# Tuning a minibinder for a Streptomyces colicin immunity domain

The target was a colicin immunity domain-containing protein from Streptomyces.

Target sequence: MEPVREHGAKATSALVPYVRLAEHFVAGQIDALQFDSRFWEEFHRSPQRISDADFAVLNELFYVVEDFVPDVDAREPGDVTEPELLAAAKTFLDHCRAG

Starting minibinder: MRRYTEAERKRLYREAREVIKASVAELYEELDKVAEDDPEKARDLFFRIAFYRGLLSKFALIAAGKLPDGRIEELLEELAQ

Predicted starting complex, target first:
Amino acid sequence: MEPVREHGAKATSALVPYVRLAEHFVAGQIDALQFDSRFWEEFHRSPQRISDADFAVLNELFYVVEDFVPDVDAREPGDVTEPELLAAAKTFLDHCRAG
Amino acid sequence: MRRYTEAERKRLYREAREVIKASVAELYEELDKVAEDDPEKARDLFFRIAFYRGLLSKFALIAAGKLPDGRIEELLEELAQ
């Protein structure tokens, strides 16, 4: 088991905007389509490289969002659904807290 | 009035998705070739991936009626770039 370092850096971490976004989505304040669009806007806005540690935490969510298909009629097996996207956002928040 | 029907907006989303999947796949192939000591190029590739994914998310919003379809021609021009 690897030791877990307490993160005072979470307040200044590149993950903070994503944590806030995921919290709004989980709270029902934005829907899956808004979460999807704002996720990519946030990623594109960052002028600084995400650290390897922060990207490792974000990585699972990143690929789930990338596979999200909101149009039920266009979905194929393996495409991410709205409930799966929500579950991934919750898992991301758990990882950030456990960290 | 409206320039696009719901069916046309959904079709545009599916077509954009296919083009964007191909472009993103090429960007990931390039990312696999980036040396660890070239972080500027890796950052550029990730930003370009996010650009394409952002475009697709806008087509999805239009298909769902959550963004006006007056932006469609602008988005298609960005995609063709």
């Amino acid at each position: 088991m690897e030791p877990v370092r307490e993160h005072g850096a979470k307040a200044t971490s590149a993950l903070v905007p994503y944590v806030r976004l995921a919290e709004h989505f989980v709270a029902g304040q934005i829907d899956a389509l808004q979460f999807d669009s704002r996720f990519w806007e946030e990623f594109h806005r960052s002028p600084q490289r995400i650290s390897d540690a922060d990207f490792a935490v974000l990585n699972e969510l990143f690929y789930v969002v990338e596979d999200f298909v909101p149009d039920v009629d266009a979905r194929e097996p393996g495409d991410v659904t709205e409930p799966e996207l929500l579950a991934a956002a919750k898992t991301f928040l758990d990882h950030c807290r456990a960290g | 009035m409206r320039r696009y029907t719901e069916a046309e907006r959904k079709r545009l989303y599916r077509e954009a998705r296919e083009v964007i999947k191909a472009s993103v796949a090429e960007l990931y192939e390039e990312l696999d070739k980036v040396a660890e000591d070239d972080p500027e190029k890796a950052r550029d590739l990730f930003f370009r991936i996010a650009f394409y994914r952002g475009l697709l998310s806008k087509f999805a919003l239009i298909a769902a009626g959550k963004l006006p379809d007056g932006r469609i021609e602008e988005l298609l021009e960005e995609l063709a770039q």

Every structure and outcome here came from computational prediction, and none was measured.

## Variant 1

Against the starting design, V24->K + F47->Q + K66->Q likely won on binding. On the binder's first helix, V24 had only grazed target E66, whereas the longer, positively charged lysine formed a salt bridge with it. On the second helix, Q47 hydrogen-bonded to the backbone of target F43, replacing a backbone hydrogen bond with target H44. In the binder's loop, Q66 traded a salt bridge with target D31 for hydrogen bonds to D31 and Q34.

Binder R53 also moved its salt bridge from target E66 to D36, so both acids now had a positive partner. That may have helped, though no single mutation could be credited. This variant became the running best.

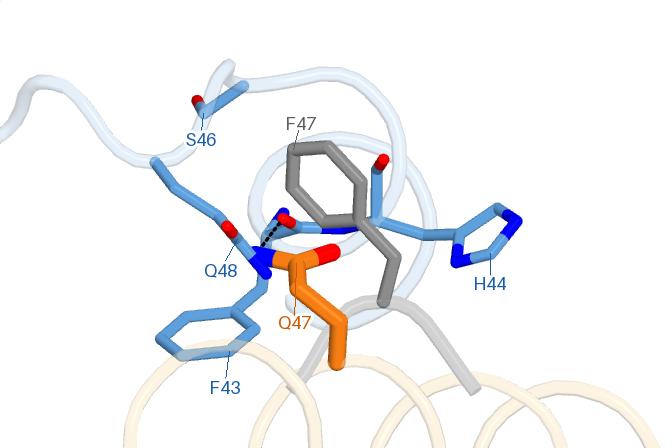
F47->Q beside target F43, H44, S46 and Q48, with the old side chain in gray, the new one in orange and target residues in blue. In every panel, a dashed line is a polar contact in that particular model; the description keeps to bonds found in a majority of the models.

## Variant 2

With R17->V + R53->F + L61->Y, engagement with the target likely faded sharply. The prediction could not place the binder reliably, leaving only the old contacts to interpret.

Binder R17 had hydrogen-bonded to the backbone of target A74, and binder L61 had rested against target L33 and S37. Binder R53 had paired with target D36, leaned on W40 and hydrogen-bonded to the backbone of V65, E66 and F68. Phenylalanine cannot supply those polar interactions, but any of the mutations could have caused the decline.

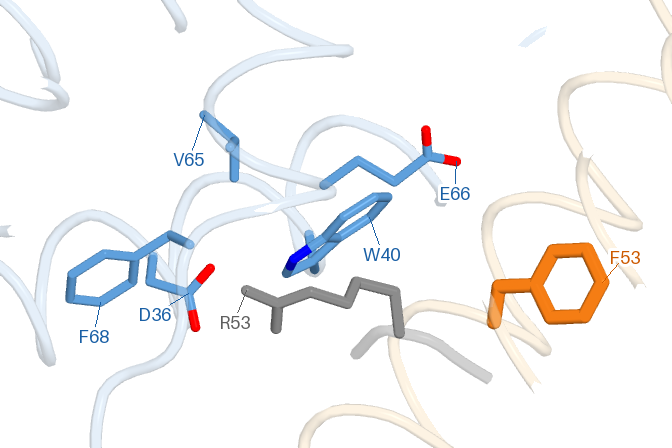
R53->F with target D36, W40, V65, E66 and F68.

## Variant 3

The predicted binding outcome for L12->I + E40->L, compared with the running best, was a gain. Neither position, on the first and second helix respectively, held a consistent contact with the target before or after. Elsewhere, binder A50 settled against target H44, and binder S57 recovered a hydrogen bond to target S37. The effect may have been indirect, since contacts at the mutated sites did not explain it. Both mutations were carried forward.

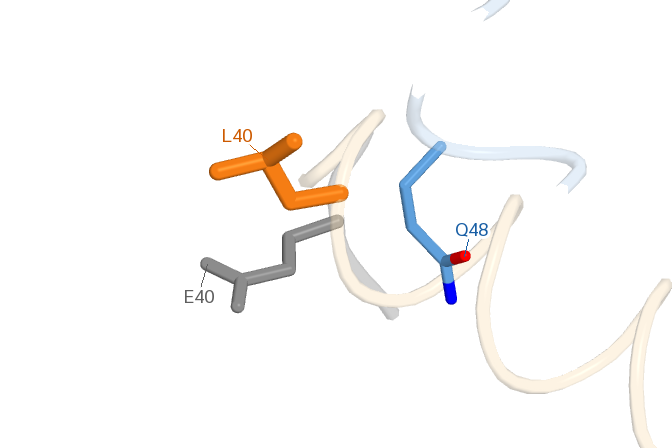
E40->L with target Q48.

## Variant 4

Taken as a set, L27->I + A35->K + F46->Y appeared to favor binding in the prediction. On the second helix, binder F46 had nestled among target F43, F55 and F62. Tyrosine kept that aromatic packing and added a hydrogen bond to target Y63, a plausible benefit of placing a hydroxyl at the edge of a greasy patch.

The two first-helix positions had no lasting target contact in either form, although they may have contributed indirectly. Binder R17 also gained a salt bridge with target D79. This variant became the running best.

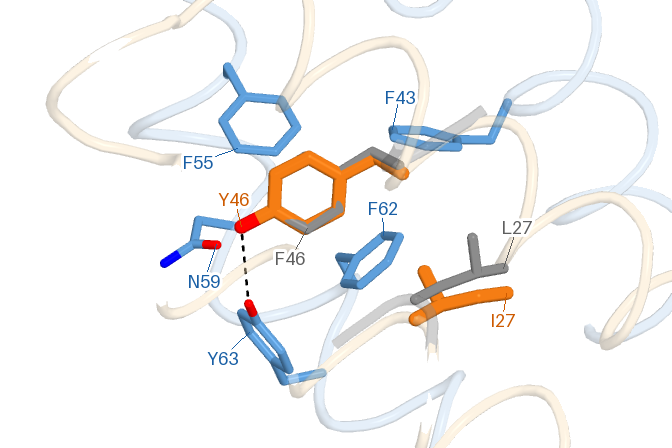
F46->Y and L27->I with target F43, F55, N59, F62 and Y63.

## Variant 5

Against the running best, K21->R + I49->R + A64->M likely lost heavily on binding. Each mutation turned a glancing contact into a closer one: binder R21 formed a salt bridge with target E76, binder R49 formed one with target E66, and binder M64 lay against target L33.

Meanwhile, binder R17 lost its bridge to target D79, and packing against target P47 and D36 fell away. The longer side chains may have disturbed a fit worth more than their new contacts. None was kept.

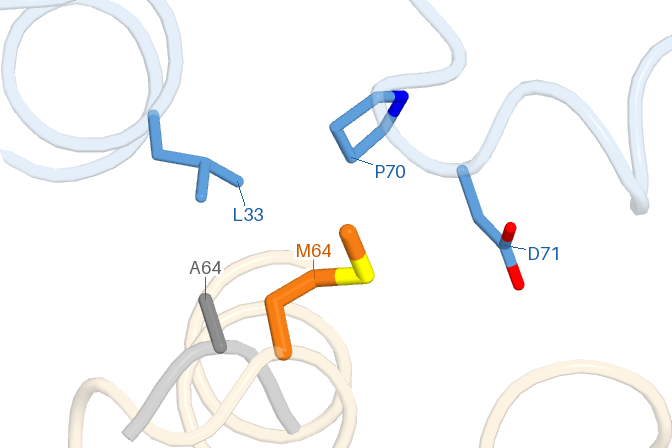
A64->M with target L33, P70 and D71.

## Variant 6

The K24->V + Q66->E variant's engagement with the target likely remained steady. Restoring valine removed a salt bridge with target E66, but binder R53 switched back from target D36 to cover that acid. In the binder's loop, the new glutamate gave up the hydrogen bonds to target D31 and Q34 and placed a negative charge near D31.

The rearrangement, along with new packing of binder Y13 against target D71, may have offset those costs. The running best stayed in place.

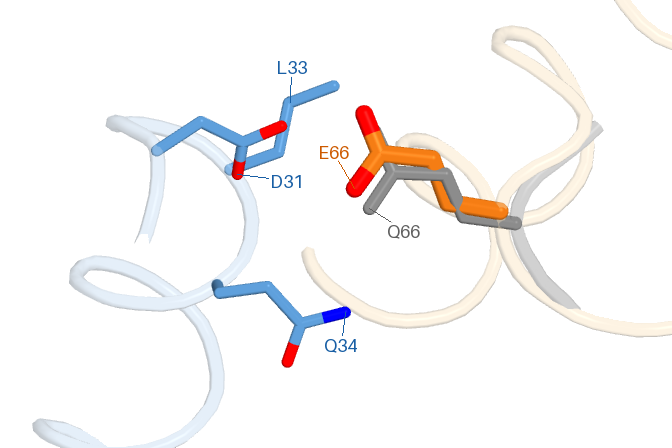
Q66->E with target D31, L33 and Q34.

## Variant 7

For Y46->L + G54->I + Q66->F, the computed binding outcome was a large loss relative to the running best. Binder L46 still touched the target's phenylalanine cluster but could not hydrogen-bond to target Y63. Binder F66 exchanged the loop's hydrogen bonds for contact with target L33.

On the second helix, isoleucine pressed against target W40, E41 and H44 where glycine had only brushed W40. Nearby binder A50 and S57 both lost contacts, suggesting that the added bulk wedged the helix away.

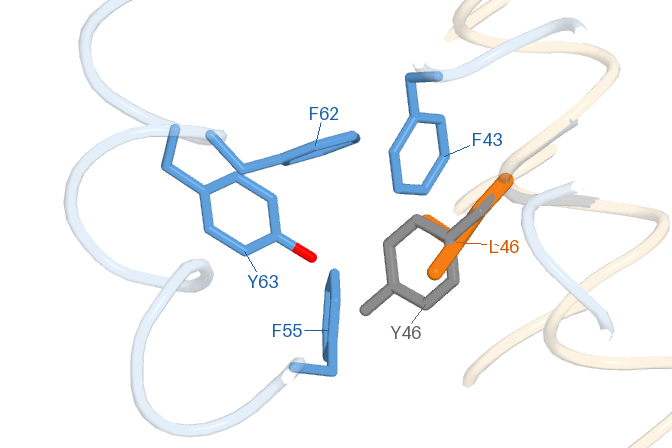
Y46->L with target F43, F55, F62 and Y63.

## Variant 8

Taken together, R14->V + R43->F + D44->S appeared to disfavor modelled binding. On the second helix, binder R43 had combined packing with a salt bridge to target D52 and hydrogen bonds to the backbone of target P47 and I50. Phenylalanine packed broadly there but made none of those polar links.

Binder S44 dropped a hydrogen bond to target Q48, and binder V14 lost touch with target A74. Extra hydrophobic contact seemed a poor substitute for what was removed.

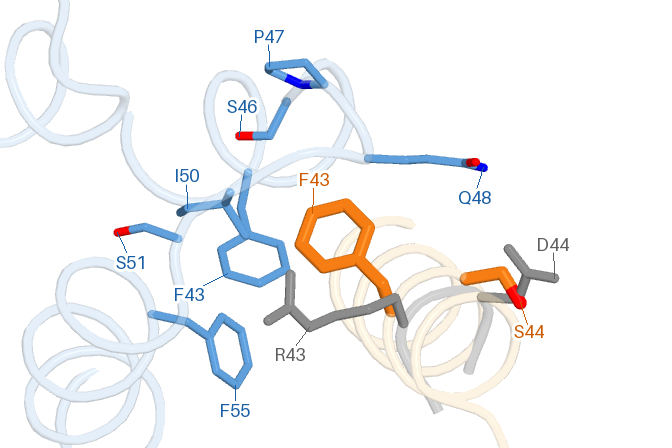
R43->F and D44->S with target F43, P47, Q48, I50 and F55.

## Variant 9

R17->V + L61->F likely lost to the running best on binding by a wide margin. Binder R17 had lain against target V69 and paired with D79, while binder L61 had covered target L33. Neither replacement found a stable partner, and the binder shifted on the target. Losing a hold on each helix may have let it slide, but the two effects could not be separated.

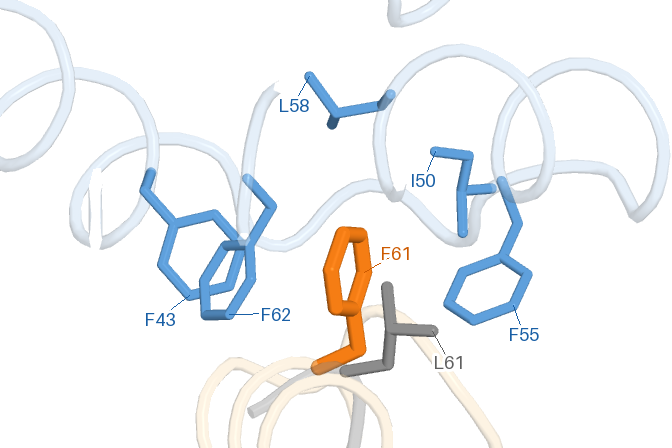
L61->F with target F43, I50, F55, L58 and F62, the old binder overlaid on the new pose.

## Variant 10

Predicted engagement fell steeply with Y13->I + Q47->L + F51->D. In the running best, binder Q47 hydrogen-bonded to target Q48 and the backbone of H44. Leucine, lacking an amide, kept only the contact with target P47.

Binder D51 gained a hydrogen bond to target H44, and binder position 13 stayed marginal. The first helix also lost packing against target Y63 and E66 and its bridge to D79, so the disruption seemed to spread beyond the mutated sites.

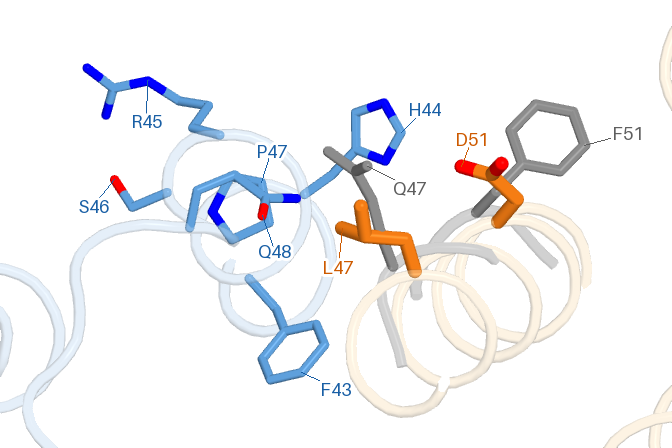
Q47->L and F51->D with target F43, H44, P47 and Q48.

## Variant 11

With the running best as the comparison, the expected binding outcome for Q47->R + R53->K was a loss. Binder R47 still engaged target H44 and P47 but no longer hydrogen-bonded to Q48. Binder K53 kept contact with target W40 and the E66 backbone, yet lost the bridge to D36 and the bonds to V65 and F68. Lysine preserves arginine's charge, but lacks the broad, flat head that can span so many acceptors.

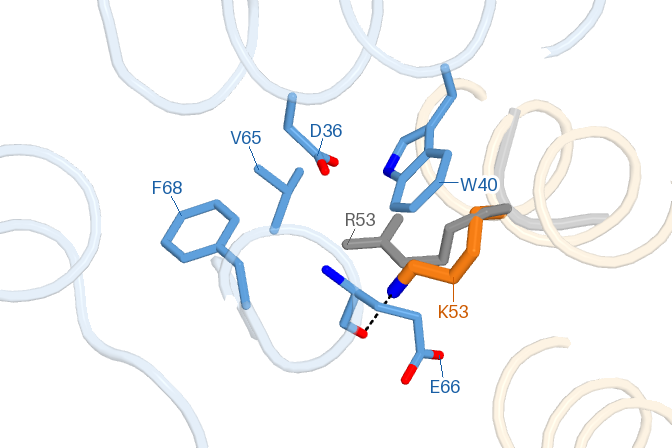
R53->K with target D36, W40, V65, E66 and F68.

## Variant 12

As a group, R43->V + Y46->W + R53->A appeared to disfavor predicted binding strongly. Binder V43 fell out of steady contact, and binder A53 retained only its packing against target W40. The larger ring of binder W46 touched target F55, F62 and Y63, but lost F43 and the hydrogen bond to Y63. Stripping polar links from so much of the second helix probably drove the decline.

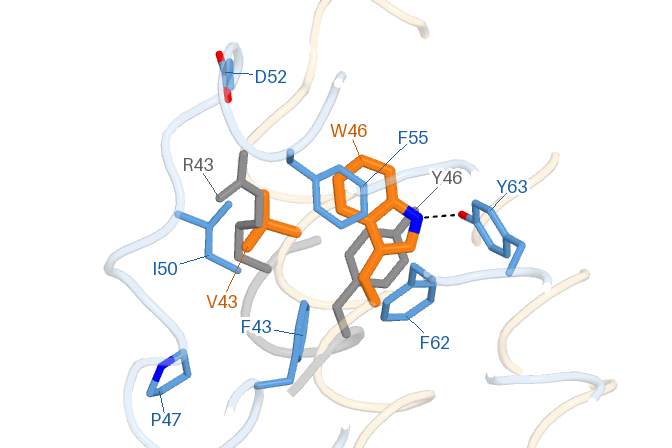
Y46->W and R43->V with target F43, P47, D52, F55, F62 and Y63.

## Variant 13

Against the running best, R14->N + R43->K + A60->I likely lost badly on binding. Binder K43 preserved the links to target D52 and I50, but not arginine's packing or its bond to the target P47 backbone. Binder N14 let go of target A74.

Binder I60 reached target P70, while binder S57, a helical turn away, lost packing against target D36 and its hydrogen bond to S37. Both the thinner contacts at position 43 and crowding at position 60 may have mattered.

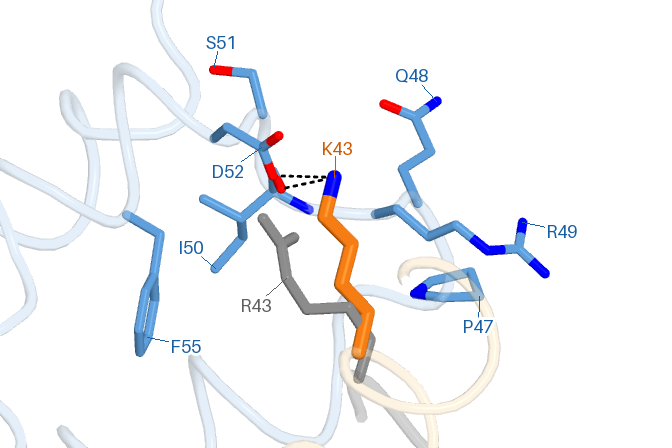
R43->K with target P47, Q48, I50, D52 and F55.

## Variant 14

The Q47->L + R53->W + G54->I variant's hold on the target likely weakened greatly. Binder L47 kept its packing but shed its hydrogen bonds. Binder W53 lay against target W40 and hydrogen-bonded to E66, without the bridge to D36. Binder I54 again pushed against target W40, E41 and H44, consistent with too little room there, although that mutation was never tested alone.

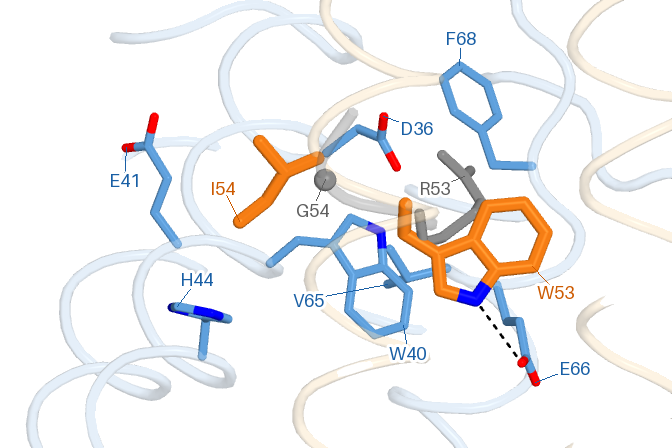
R53->W and G54->I with target D36, W40, E41, H44 and E66.

## Variant 15

The modelled binding outcome for R17->K + K21->L + R53->M was a wash against the running best. Binder K17 lost the bridge to target D79, and binder L21 gave up a faint contact with target E76. Binder M53 packed against target W40 and E66 with none of arginine's polar bonds.

Those bonds therefore seemed dispensable, a reason not to blame earlier losses on position 53 alone. A flexible, hydrophobic chain may have served about as well. The running best was unchanged.

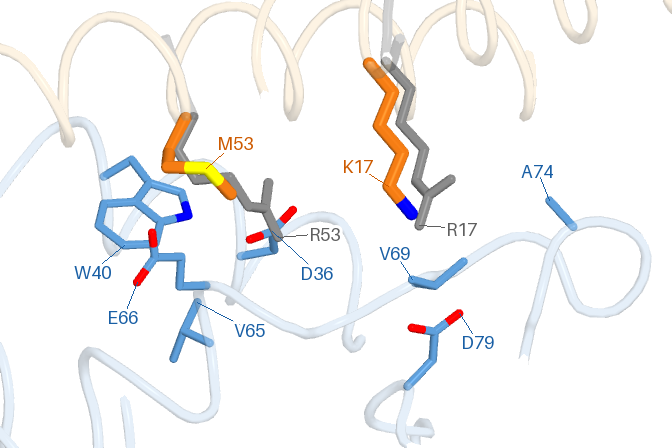
R53->M and R17->K with target D36, W40, E66, V69 and D79.

## Variant 16

In combination, K24->F + I49->A + Q66->Y appeared to disfavor computed binding severely. No dependable bound arrangement emerged. The mutations removed the lysine paired with target E66, shortened a side chain skimming target F62 and E66, and replaced the glutamine bonded to target D31 and Q34. Variant 6 had tolerated changes at binder positions 24 and 66, so aromatic bulk or the loss of binder I49 seemed the likelier cause.

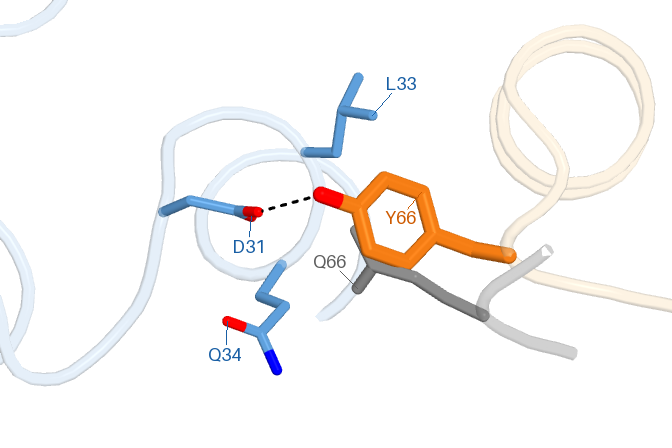
Q66->Y with target D31, L33 and Q34.

## Variant 17

R14->Y + R17->P + K58->L likely fell far behind the running best on binding, and the binder's placement became uncertain. Previously, binder R14 had touched target A74, binder R17 had engaged target V69 and D79, and binder K58 had skirted target S37 and E41. Proline interrupts a helix's backbone hydrogen bonding and may have distorted the first helix, though its effect was not isolated.

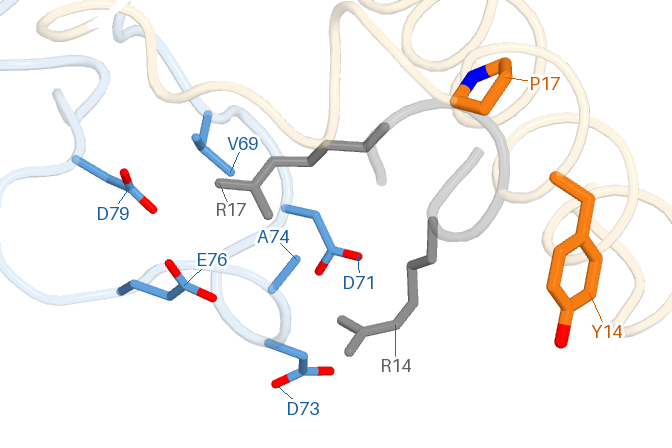
R17->P and R14->Y with target V69, D71, A74 and D79, the variant overlaid on the earlier design's pose.

## The final design

Variant 4 was the best overall, with far better predicted binding than the start. It carried L12->I + V24->K + L27->I + A35->K + E40->L + F46->Y + F47->Q + K66->Q, accumulated through variants 1, 3 and 4.

Final sequence: MRRYTEAERKRIYREAREVIKASKAEIYEELDKVKEDDPLKARDLYQRIAFYRGLLSKFALIAAGQLPDGRIEELLEELAQ

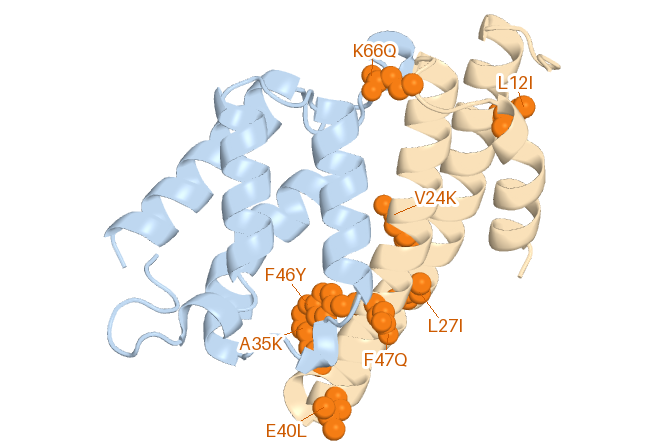
The whole final complex, with the target in pale blue, the binder in pale orange and side chains that differ from the start as orange spheres.

## What this target wants from a binder

The predictions favored a second helix whose side chains both pack and hydrogen-bond: arginine at 43 for target P47, I50 and D52, tyrosine at 46 for the target's phenylalanine cluster and Y63, and glutamine at 47 for target H44 and Q48. Small residues at binder positions 50, 54 and 57 accompanied a close fit, with leucine at 61 covering target L33. Position 53 accepted arginine or methionine against target W40.

On the first helix, K24 and Y28 met target E66 and R17 met target D79, while the loop's Q66 bonded to target D31 and Q34. The polar links from binder positions 17, 24 and 66 seemed negotiable, since each disappeared in a variant that tied.

The predictions disfavored variants with added bulk at binder positions 54, 60 or 64, aromatic rings at 24, 53, 61 or 66, valine or proline at 17, or replacements for R43, Y46 or Q47. Because mutations always came in groups, these preferences remain inferences about each position.